Design review of a minibinder against a Neisseriales (2Fe-2S)-binding protein

The target was a (2Fe-2S)-binding protein from Neisseriales, with this sequence: MPQVAFFDEAGEPITTLDAVAGGKLIDLAQFHGLPLHWRCGQGTCGTCRIKVSIAGAPALPVGRLERNVLLREKLIDTAAAVSDKWPADGVRWRLACHVVVIDADLSVTLPSAP

The starting design was a 65-residue helical minibinder: SMIDKTIRFVERKIRELSGEGRKILEFLKESLIDAKRMGVSEREAERYMEMVMEVLREIRRAQQQ

Backbone model:
């Protein structure tokens, strides 16, 4: 089972959870009562912004709606917005309501405030 | 509606551009259509128009190089 490690903005670990590949990250966080900001269920408001990194380096498919919200919120630039696959290396802004758990371990940083 | 106005504005600008700038605006058009189908609020639609204007400014700057 892939593991998802959650951290606060200071980099302190909150918890590490086993997840089912194919499940939504927002559902995992909400079920376990983690401090994830959330407002809409449609993925258009940008409130569920998080930072994600992946163990290993598979390319990440990022959907068009998520990319447009991230661009609108000024979290990514136009080059990232027009690309439907992002390099997995490094830390990326994502929207928890759009992130699907894959068969790889994830590290997630939860912002303390919007 | 503001989202419809934004889509029409982008469609007009697409016809004025070629190359990379046009590709970027075509992405924005498709993204706005997706956002409309998801049911964006009026506030969200206003923010999309602001985003389009910022992207257009970036495209114009790149073309002046």
């Amino acid at each position: 089972m892939p593991q998802v490690a959650f951290f606060d903005e200071a980099g302190e670990p909150i918890t590490t959870l086993d997840a089912v590949a194919g499940g939504k990250l927002i559902d995992l966080a909400q079920f376990h009562g983690l401090p994830l900001h959330w407002r809409c269920g449609q993925g258009t408001c940008g409130t569920c912004r998080i930072k994600v990194s992946i163990a290993g380096a598979p390319a990440l498919p990022v959907g068009r709606l998520e990319r447009n919200v991230l661009l609108r919120e000024k979290l990514i630039d136009t080059a990232a917005a027009v690309s439907d696959k992002w390099p997995a290396d490094g830390v990326r802004w994502r929207l928890a309501c759009h992130v699907v758990v894959i068969d790889a371990d994830l590290s997630v940083t939860l912002p303390s405030a919007p | 509606s503001m989202i419809d106005k934004t889509i029409r504005f982008v469609e007009r600008k697409i016809r004025e551009l070629s190359g990379e700038g046009r590709k970027i605006l075509e992405f924005l058009k498709e993204s706005l259509i997706d956002a409309k189908r998801m049911g964006v609020s009026e506030r969200e639609a206003e923010r999309y128009m602001e985003m389009v204007m910022e992207v257009l400014r970036e495209i114009r700057r790149a073309q002046q190089q």

The site on the target comprised a helical surface (Arg64, Leu65, Arg67, Asn68, Val69, Leu71, Arg72, Glu73, Thr78, Ala81 and Val82) and the loop residues Gln42, Thr44 and Cys45. All structures and binding outcomes here were computed, and none was measured at the bench. Each mutant was made from the baseline, meaning the best design up to that point, and its mutations were carried forward only where stated.

Mutant 1. Ser31Ala with Met51Ala was expected to weaken the complex with the target. The mutations removed a hydroxyl from binder helix 2 and a long hydrophobic side chain from helix 3. Neither the starting design nor the mutant could be placed reliably on the target, so no contacts explained the loss.

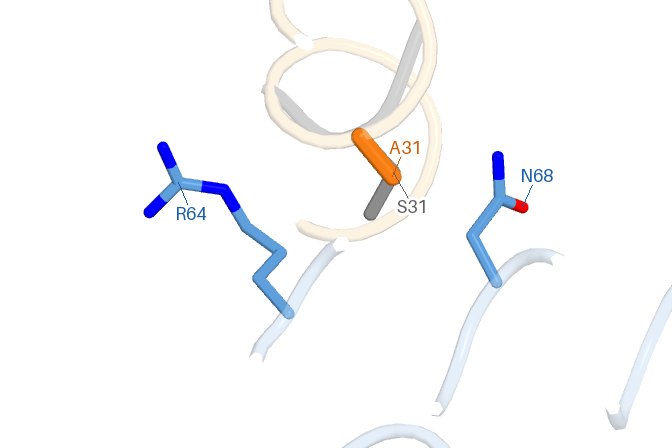
Ser31Ala is shown with target Arg64 and Asn68, with the old side chain in gray, the new one in orange and target residues in blue. Only one of the repeated predictions is pictured each time, with dashes for its possible hydrogen bonds; the text goes by what most predictions agree on, which may be fewer bonds.

Mutant 2. With Phe27Glu and Ser31Asp, predicted affinity fell below the baseline's. Two new acids on helix 2 might seem to suit an arginine-rich site, but the binding mode remained uncertain and the cause could not be traced.

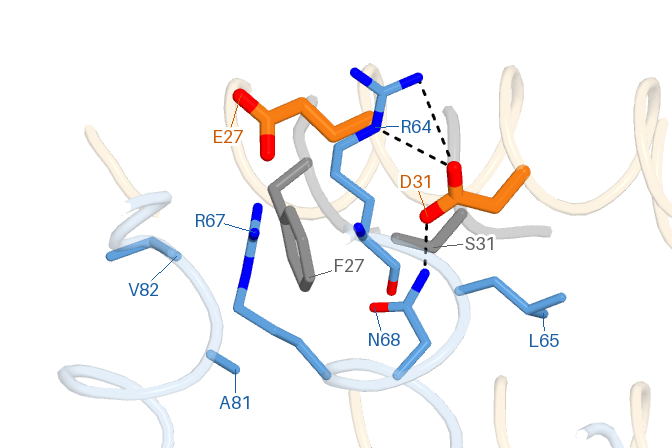
Phe27Glu and Ser31Asp are shown with target Arg64, Leu65, Arg67, Asn68, Ala81 and Val82.

Mutant 3. The binder with Tyr48Phe was predicted to outbind the baseline, and replaced it. A well-defined complex emerged, with Phe48 on helix 3 resting against target Asn68 and Arg72. Only a hydroxyl had been removed, which suggested that this spot accepted an aromatic ring more readily without a polar tip.

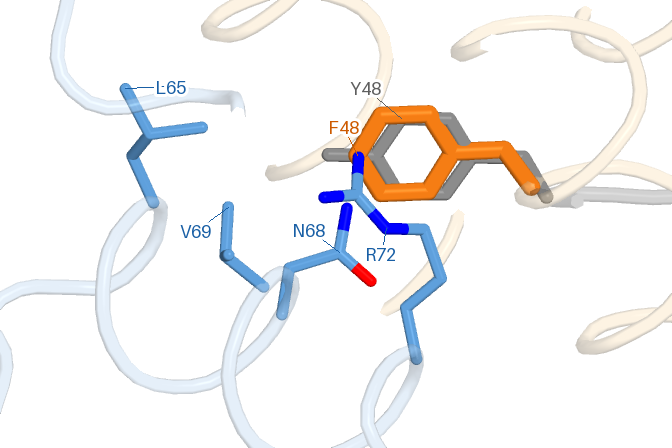
Tyr48Phe is shown with target Leu65, Asn68, Val69 and Arg72.

Mutant 4. Glu30Lys with Arg47Ala was expected to weaken the complex greatly. Binder Glu30 had formed a salt bridge with target Arg64, while binder Arg47 had paired with target Glu73 and lain against target Arg72. The mutant had no dependable placement. Lysine may have repelled Arg64, though its effect could not be separated from the loss of Arg47.

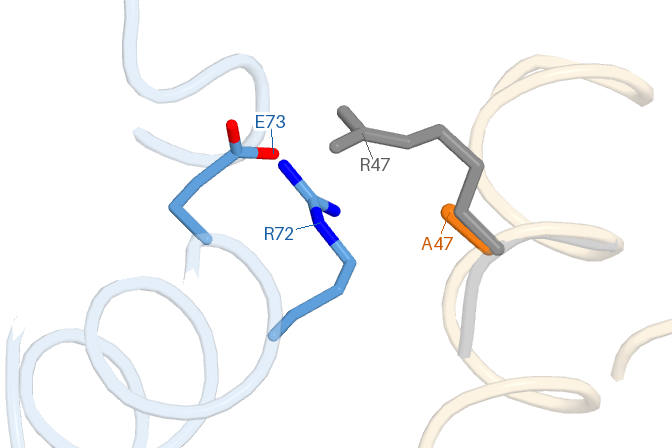
Arg47Ala is shown laid onto the baseline's pose, with target Arg72 and Glu73.

Mutant 5. With Glu30Trp and Ser31Val, modelled affinity dropped sharply. Binder Ser31 had sat against target Arg64 and Asn68, hydrogen bonding to the latter. The new side chains could supply neither that bond nor the Glu30 salt bridge, and their bulk may have crowded helix 2 off the target, since the complex was no longer well defined.

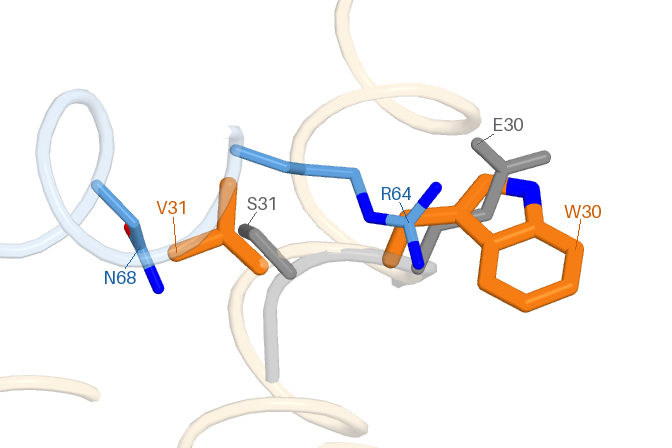
Ser31Val and Glu30Trp are shown laid onto the baseline's pose, with target Arg64 and Asn68.

Mutant 6. The binder with Phe27Glu and Met38Leu was predicted to underperform the baseline. The Phe27 ring had lain against target Arg64, Arg67, Asn68, Ala81 and Val82. Glutamate formed salt bridges with both arginines but kept close packing only with Arg64 and Val82, so charge pairing seemed a poor substitute for the ring. Binder Leu38 retained a backbone hydrogen bond to target Gln42, while binder Ser31 and Asp34 lost their respective bonds to target Asn68 and Arg64.

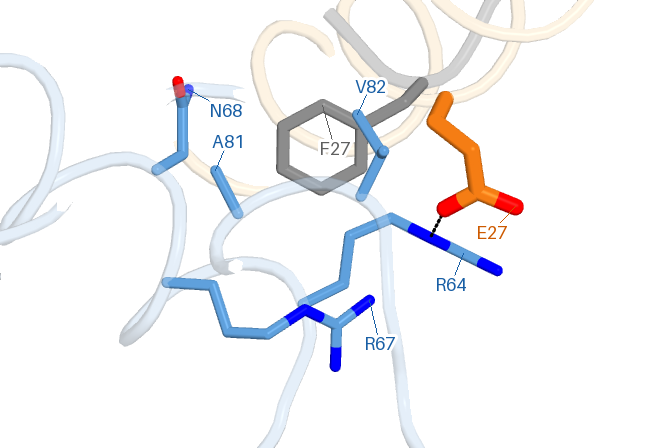
Phe27Glu is shown with target Arg64, Arg67, Asn68, Ala81 and Val82.

Mutant 7. Ser31Gly with Arg47Glu was expected to strengthen the complex greatly, and both mutations entered the baseline. Binder Arg47 had held a positive charge beside target Arg72. Glutamate turned that repulsion into a salt bridge, although it now faced a like charge in target Glu73. Gly31 gave up the hydrogen bond to target Asn68 and only grazed the surface, but binder Ile24, Asp34 and Met38 gained contacts with target Thr78, Leu65 and Thr44, respectively. Glycine may have let helix 2 settle closer, though neither mutation was tested alone.

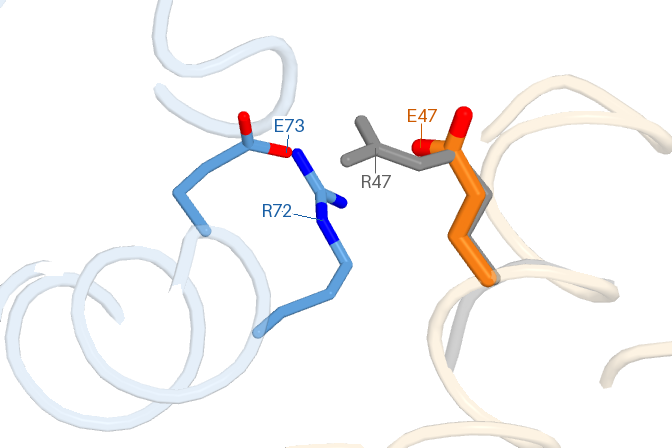
Arg47Glu is shown with target Arg72 and Glu73.

Mutant 8. With Glu30Met and Glu44Ala, computed affinity was lowered. Binder Met30 lay against target Arg64 as glutamate had, but Ala44 lost the hydrogen bond and packing with target Thr44. Binder Met38 also shifted from target Gln42 and Thr44 to Leu65, pointing to a looser hold on the target loop as the likely cost.

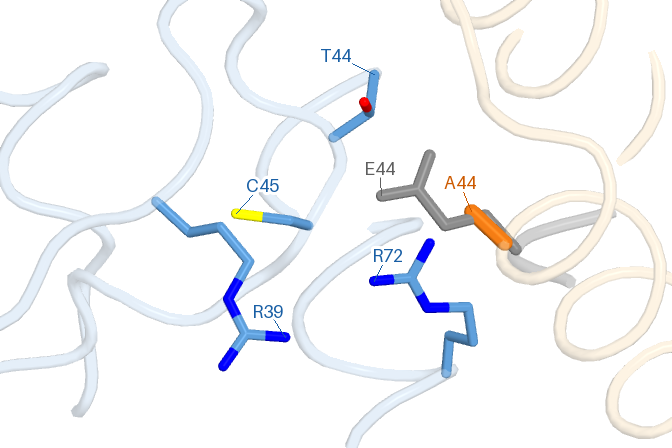
Glu44Ala is shown with target Arg39, Thr44, Cys45 and Arg72.

Mutant 9. The binder with Phe48Tyr and Glu58Asp was predicted to fall far short of the baseline. With its hydroxyl restored, the ring kept contact with target Arg72 but lost Asn68, and the shorter Asp58 no longer hydrogen bonded to target Thr78. The result agreed with the preference for phenylalanine in mutant 3, although both mutations may have contributed.

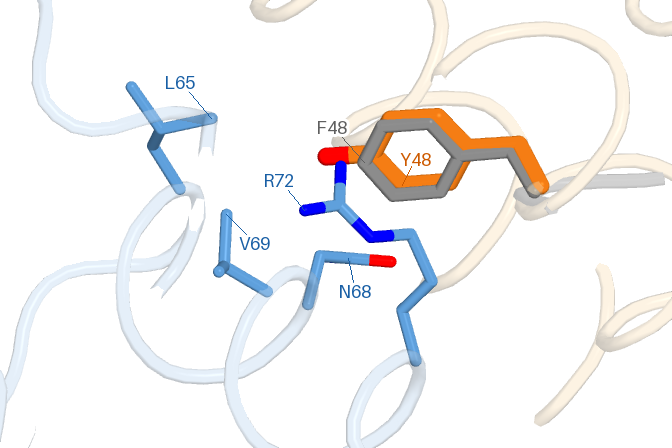
Phe48Tyr is shown with target Leu65, Asn68, Val69 and Arg72.

Mutant 10. Phe27Leu with Ala35Met was expected to weaken the complex severely. No reliable binding mode remained. Leucine probably covered less of the target helices than the ring had, and methionine may not have fitted where binder Ala35 had just brushed target Thr44 and Leu65.

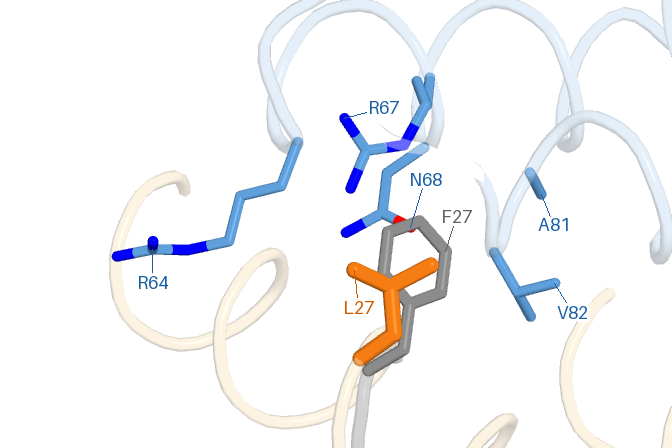
Phe27Leu is shown with target Arg64, Arg67, Asn68, Ala81 and Val82.

Mutant 11. With Phe27His and Gly31Tyr, predicted affinity was much lower, and the binder's position became uncertain. Histidine offered a smaller, more polar ring, while tyrosine plausibly obstructed the approach of helix 2 to target Arg64, Leu65 and Asn68.

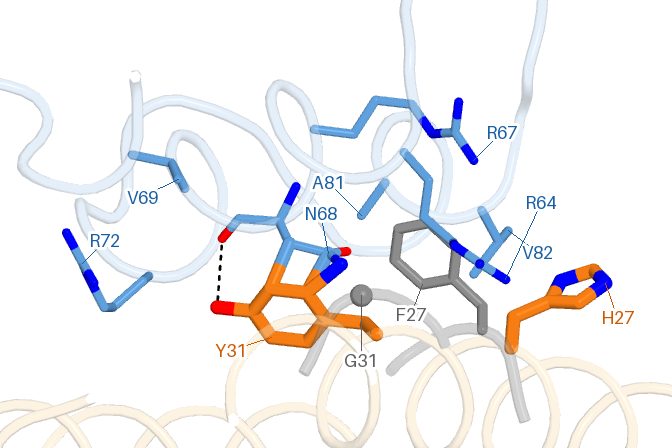
Phe27His and Gly31Tyr are shown with target Arg64, Arg67, Asn68, Val69, Arg72, Ala81 and Val82.

Mutant 12. The binder with Ala35Val and Glu54Gly was predicted to trail the baseline by a wide margin. Val35 made only glancing contact with target Leu65, and Gly54 forfeited a salt bridge to target Lys74. Binder Glu44 and Glu58 also lost their hydrogen bonds to target Thr44 and Thr78. Both glycine and branched valine favor helices less than the residues they replaced, which may explain the wider disturbance.

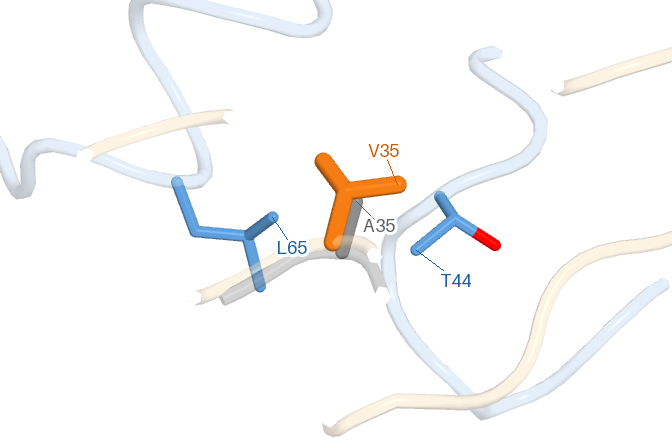
Ala35Val is shown with target Thr44 and Leu65.

Mutant 13. Phe27Glu with Gly31Met was expected to leave the complex far weaker. The mutant could not be positioned with confidence. As in mutant 11, the likely causes were the loss of the broad Phe27 contact and added bulk where glycine had skimmed the target.

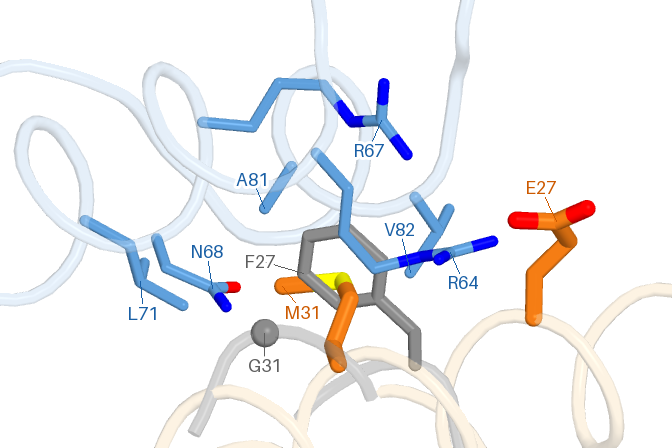
Phe27Glu and Gly31Met are shown with target Arg64, Arg67, Asn68, Leu71, Ala81 and Val82.

Mutant 14. With Glu30Gly and Glu58Leu, modelled affinity was about unchanged, and the baseline stood. Binder position 30 traded packing against target Arg64 for a backbone hydrogen bond to it, and Leu58 lost the bond to target Thr78. Binder Phe27 gained a backbone hydrogen bond to target Asn68, so gains and losses may have cancelled.

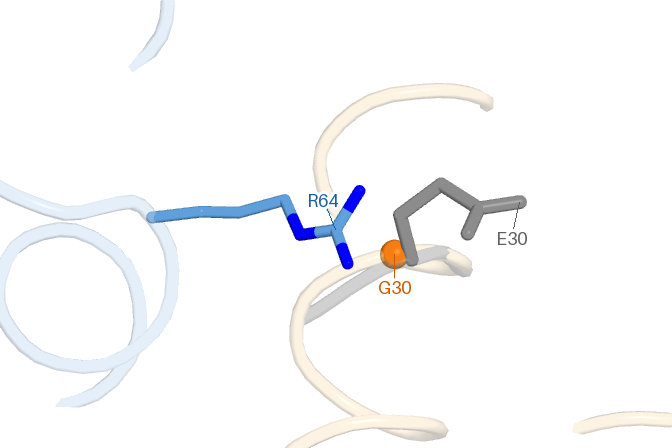
Glu30Gly is shown with target Arg64.

Mutant 15. The binder with Met38Glu roughly matched the baseline in predicted affinity and was not kept. Methionine had contacted target Gln42 and Thr44, with a backbone hydrogen bond to Gln42, whereas glutamate touched them only lightly. Those methionine contacts therefore appeared dispensable.

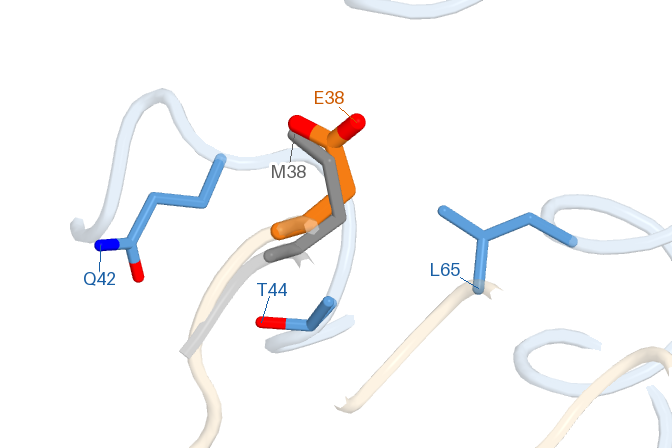
Met38Glu is shown with target Gln42, Thr44 and Leu65.

Mutant 16. Leu28Asn with Val40Ser was expected to strengthen the complex, and the pair joined the baseline. Leu28 on helix 2 had scarcely reached target Asn68 and Leu71. Asparagine hydrogen bonded to Asn68, and binder Phe27 gained a backbone hydrogen bond to the same residue. Ser40, in a binder loop, kept valine's contact with target Thr44. Better pairing with the Asn68 amide was a plausible cause, but the two mutations were not separated.

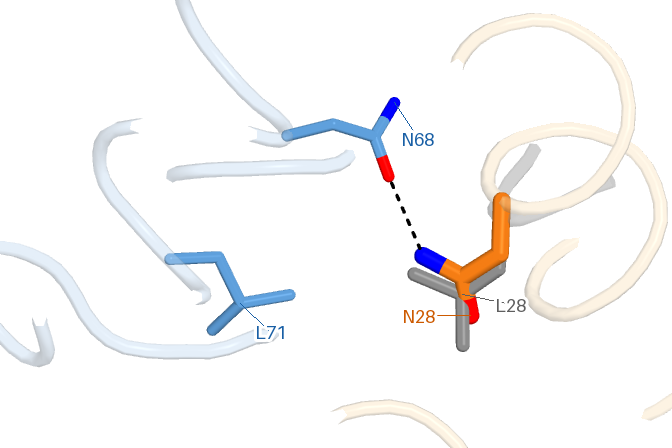
Leu28Asn is shown with target Asn68 and Leu71.

Mutant 17. With Phe27Ile and Asp34Glu, computed affinity declined. Isoleucine reached target Arg64 and Val82 but lost Arg67, Asn68 and Ala81. The longer Glu34 stayed against target Leu65 but lost the salt bridge to Arg64. New contacts from binder Asn28, Phe48 and Met51 apparently did not compensate.

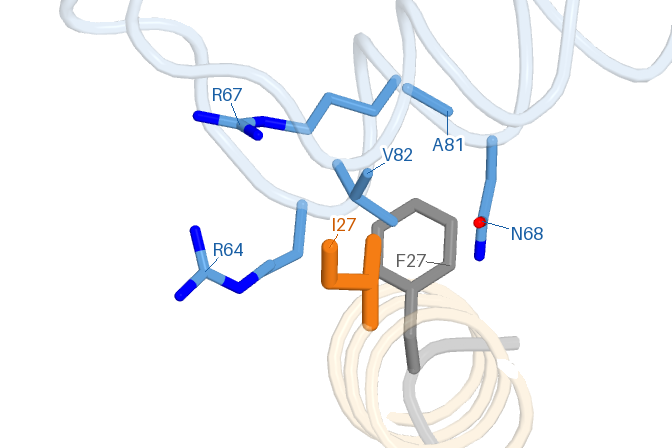
Phe27Ile is shown with target Arg64, Arg67, Asn68, Ala81 and Val82.

Mutant 18. The binder with Glu30Asp and Ala35Leu was predicted to bind far more weakly than the baseline, and had no well-defined placement. The shorter acid may have missed the Glu30 salt bridge to target Arg64. However, mutant 14 had tolerated glycine there, so crowding of target Thr44 and Leu65 by leucine seemed the likelier cause.

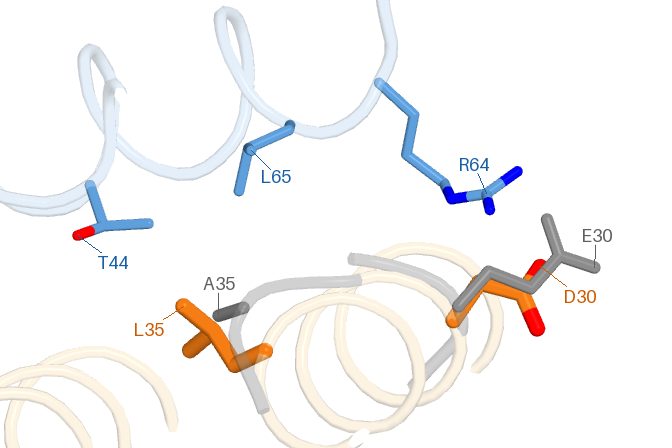
Glu30Asp and Ala35Leu are shown with target Thr44, Arg64 and Leu65.

Mutant 19. Phe27Ile with Glu58Asp was expected to weaken the complex greatly. The mutations removed the ring that spanned the target helices and shortened the acid that bonded to target Thr78, leaving no trustworthy binding mode. Each had appeared in an earlier unfavorable pair, and their shares remained unresolved.

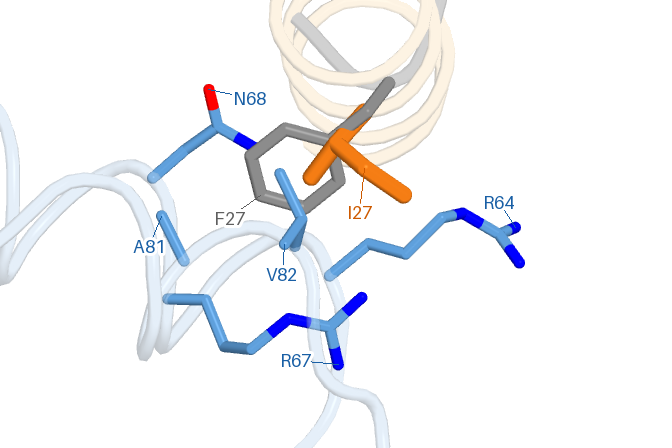
Phe27Ile is shown with target Arg64, Arg67, Asn68, Ala81 and Val82.

The best design overall was mutant 16, which carried Leu28Asn, Ser31Gly, Val40Ser, Arg47Glu and Tyr48Phe. It had a confidently modelled interface and was predicted to bind far better than the starting design.

Its sequence was: SMIDKTIRFVERKIRELSGEGRKILEFNKEGLIDAKRMGSSEREAEEFMEMVMEVLREIRRAQQQ

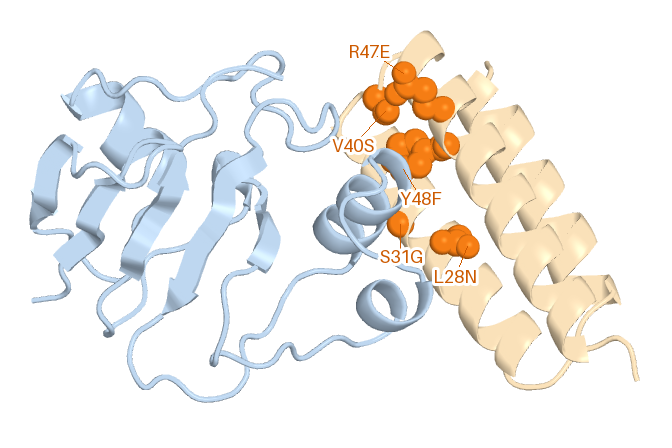
The final complex is shown with the target in pale blue, the binder in pale orange and the side chains that differ from the start as orange spheres.

On binder helix 2, the predictions favored phenylalanine at 27, spread across target Arg64, Arg67, Asn68, Ala81 and Val82, and very small residues at 31 and 35, namely glycine and alanine. Around these, binder Asn28 offered a hydrogen bond to target Asn68, binder Glu30 and Asp34 paired with target Arg64, and binder Ile24 covered target Thr78 and Val82.

On helix 3, they favored phenylalanine over tyrosine at 48, the only gain traced to a single mutation, and an acid at 47 facing target Arg72. Binder Met51 supplied hydrophobic contact with target Leu71 and Arg72, while binder Glu44 and the loop residue Ser40 held target Thr44. Binder position 38 tolerated glutamate, and positions 30 and 58 together tolerated glycine and leucine.

The predictions argued against replacing binder Phe27, adding bulk at 31 or 35, placing positive charge opposite the target arginines, shortening Glu58 to aspartate, or removing the acids at 44 and 54. Each of these cautions rested on paired mutations, and the most consistent support was for keeping the ring at 27 and leaving 31 and 35 small.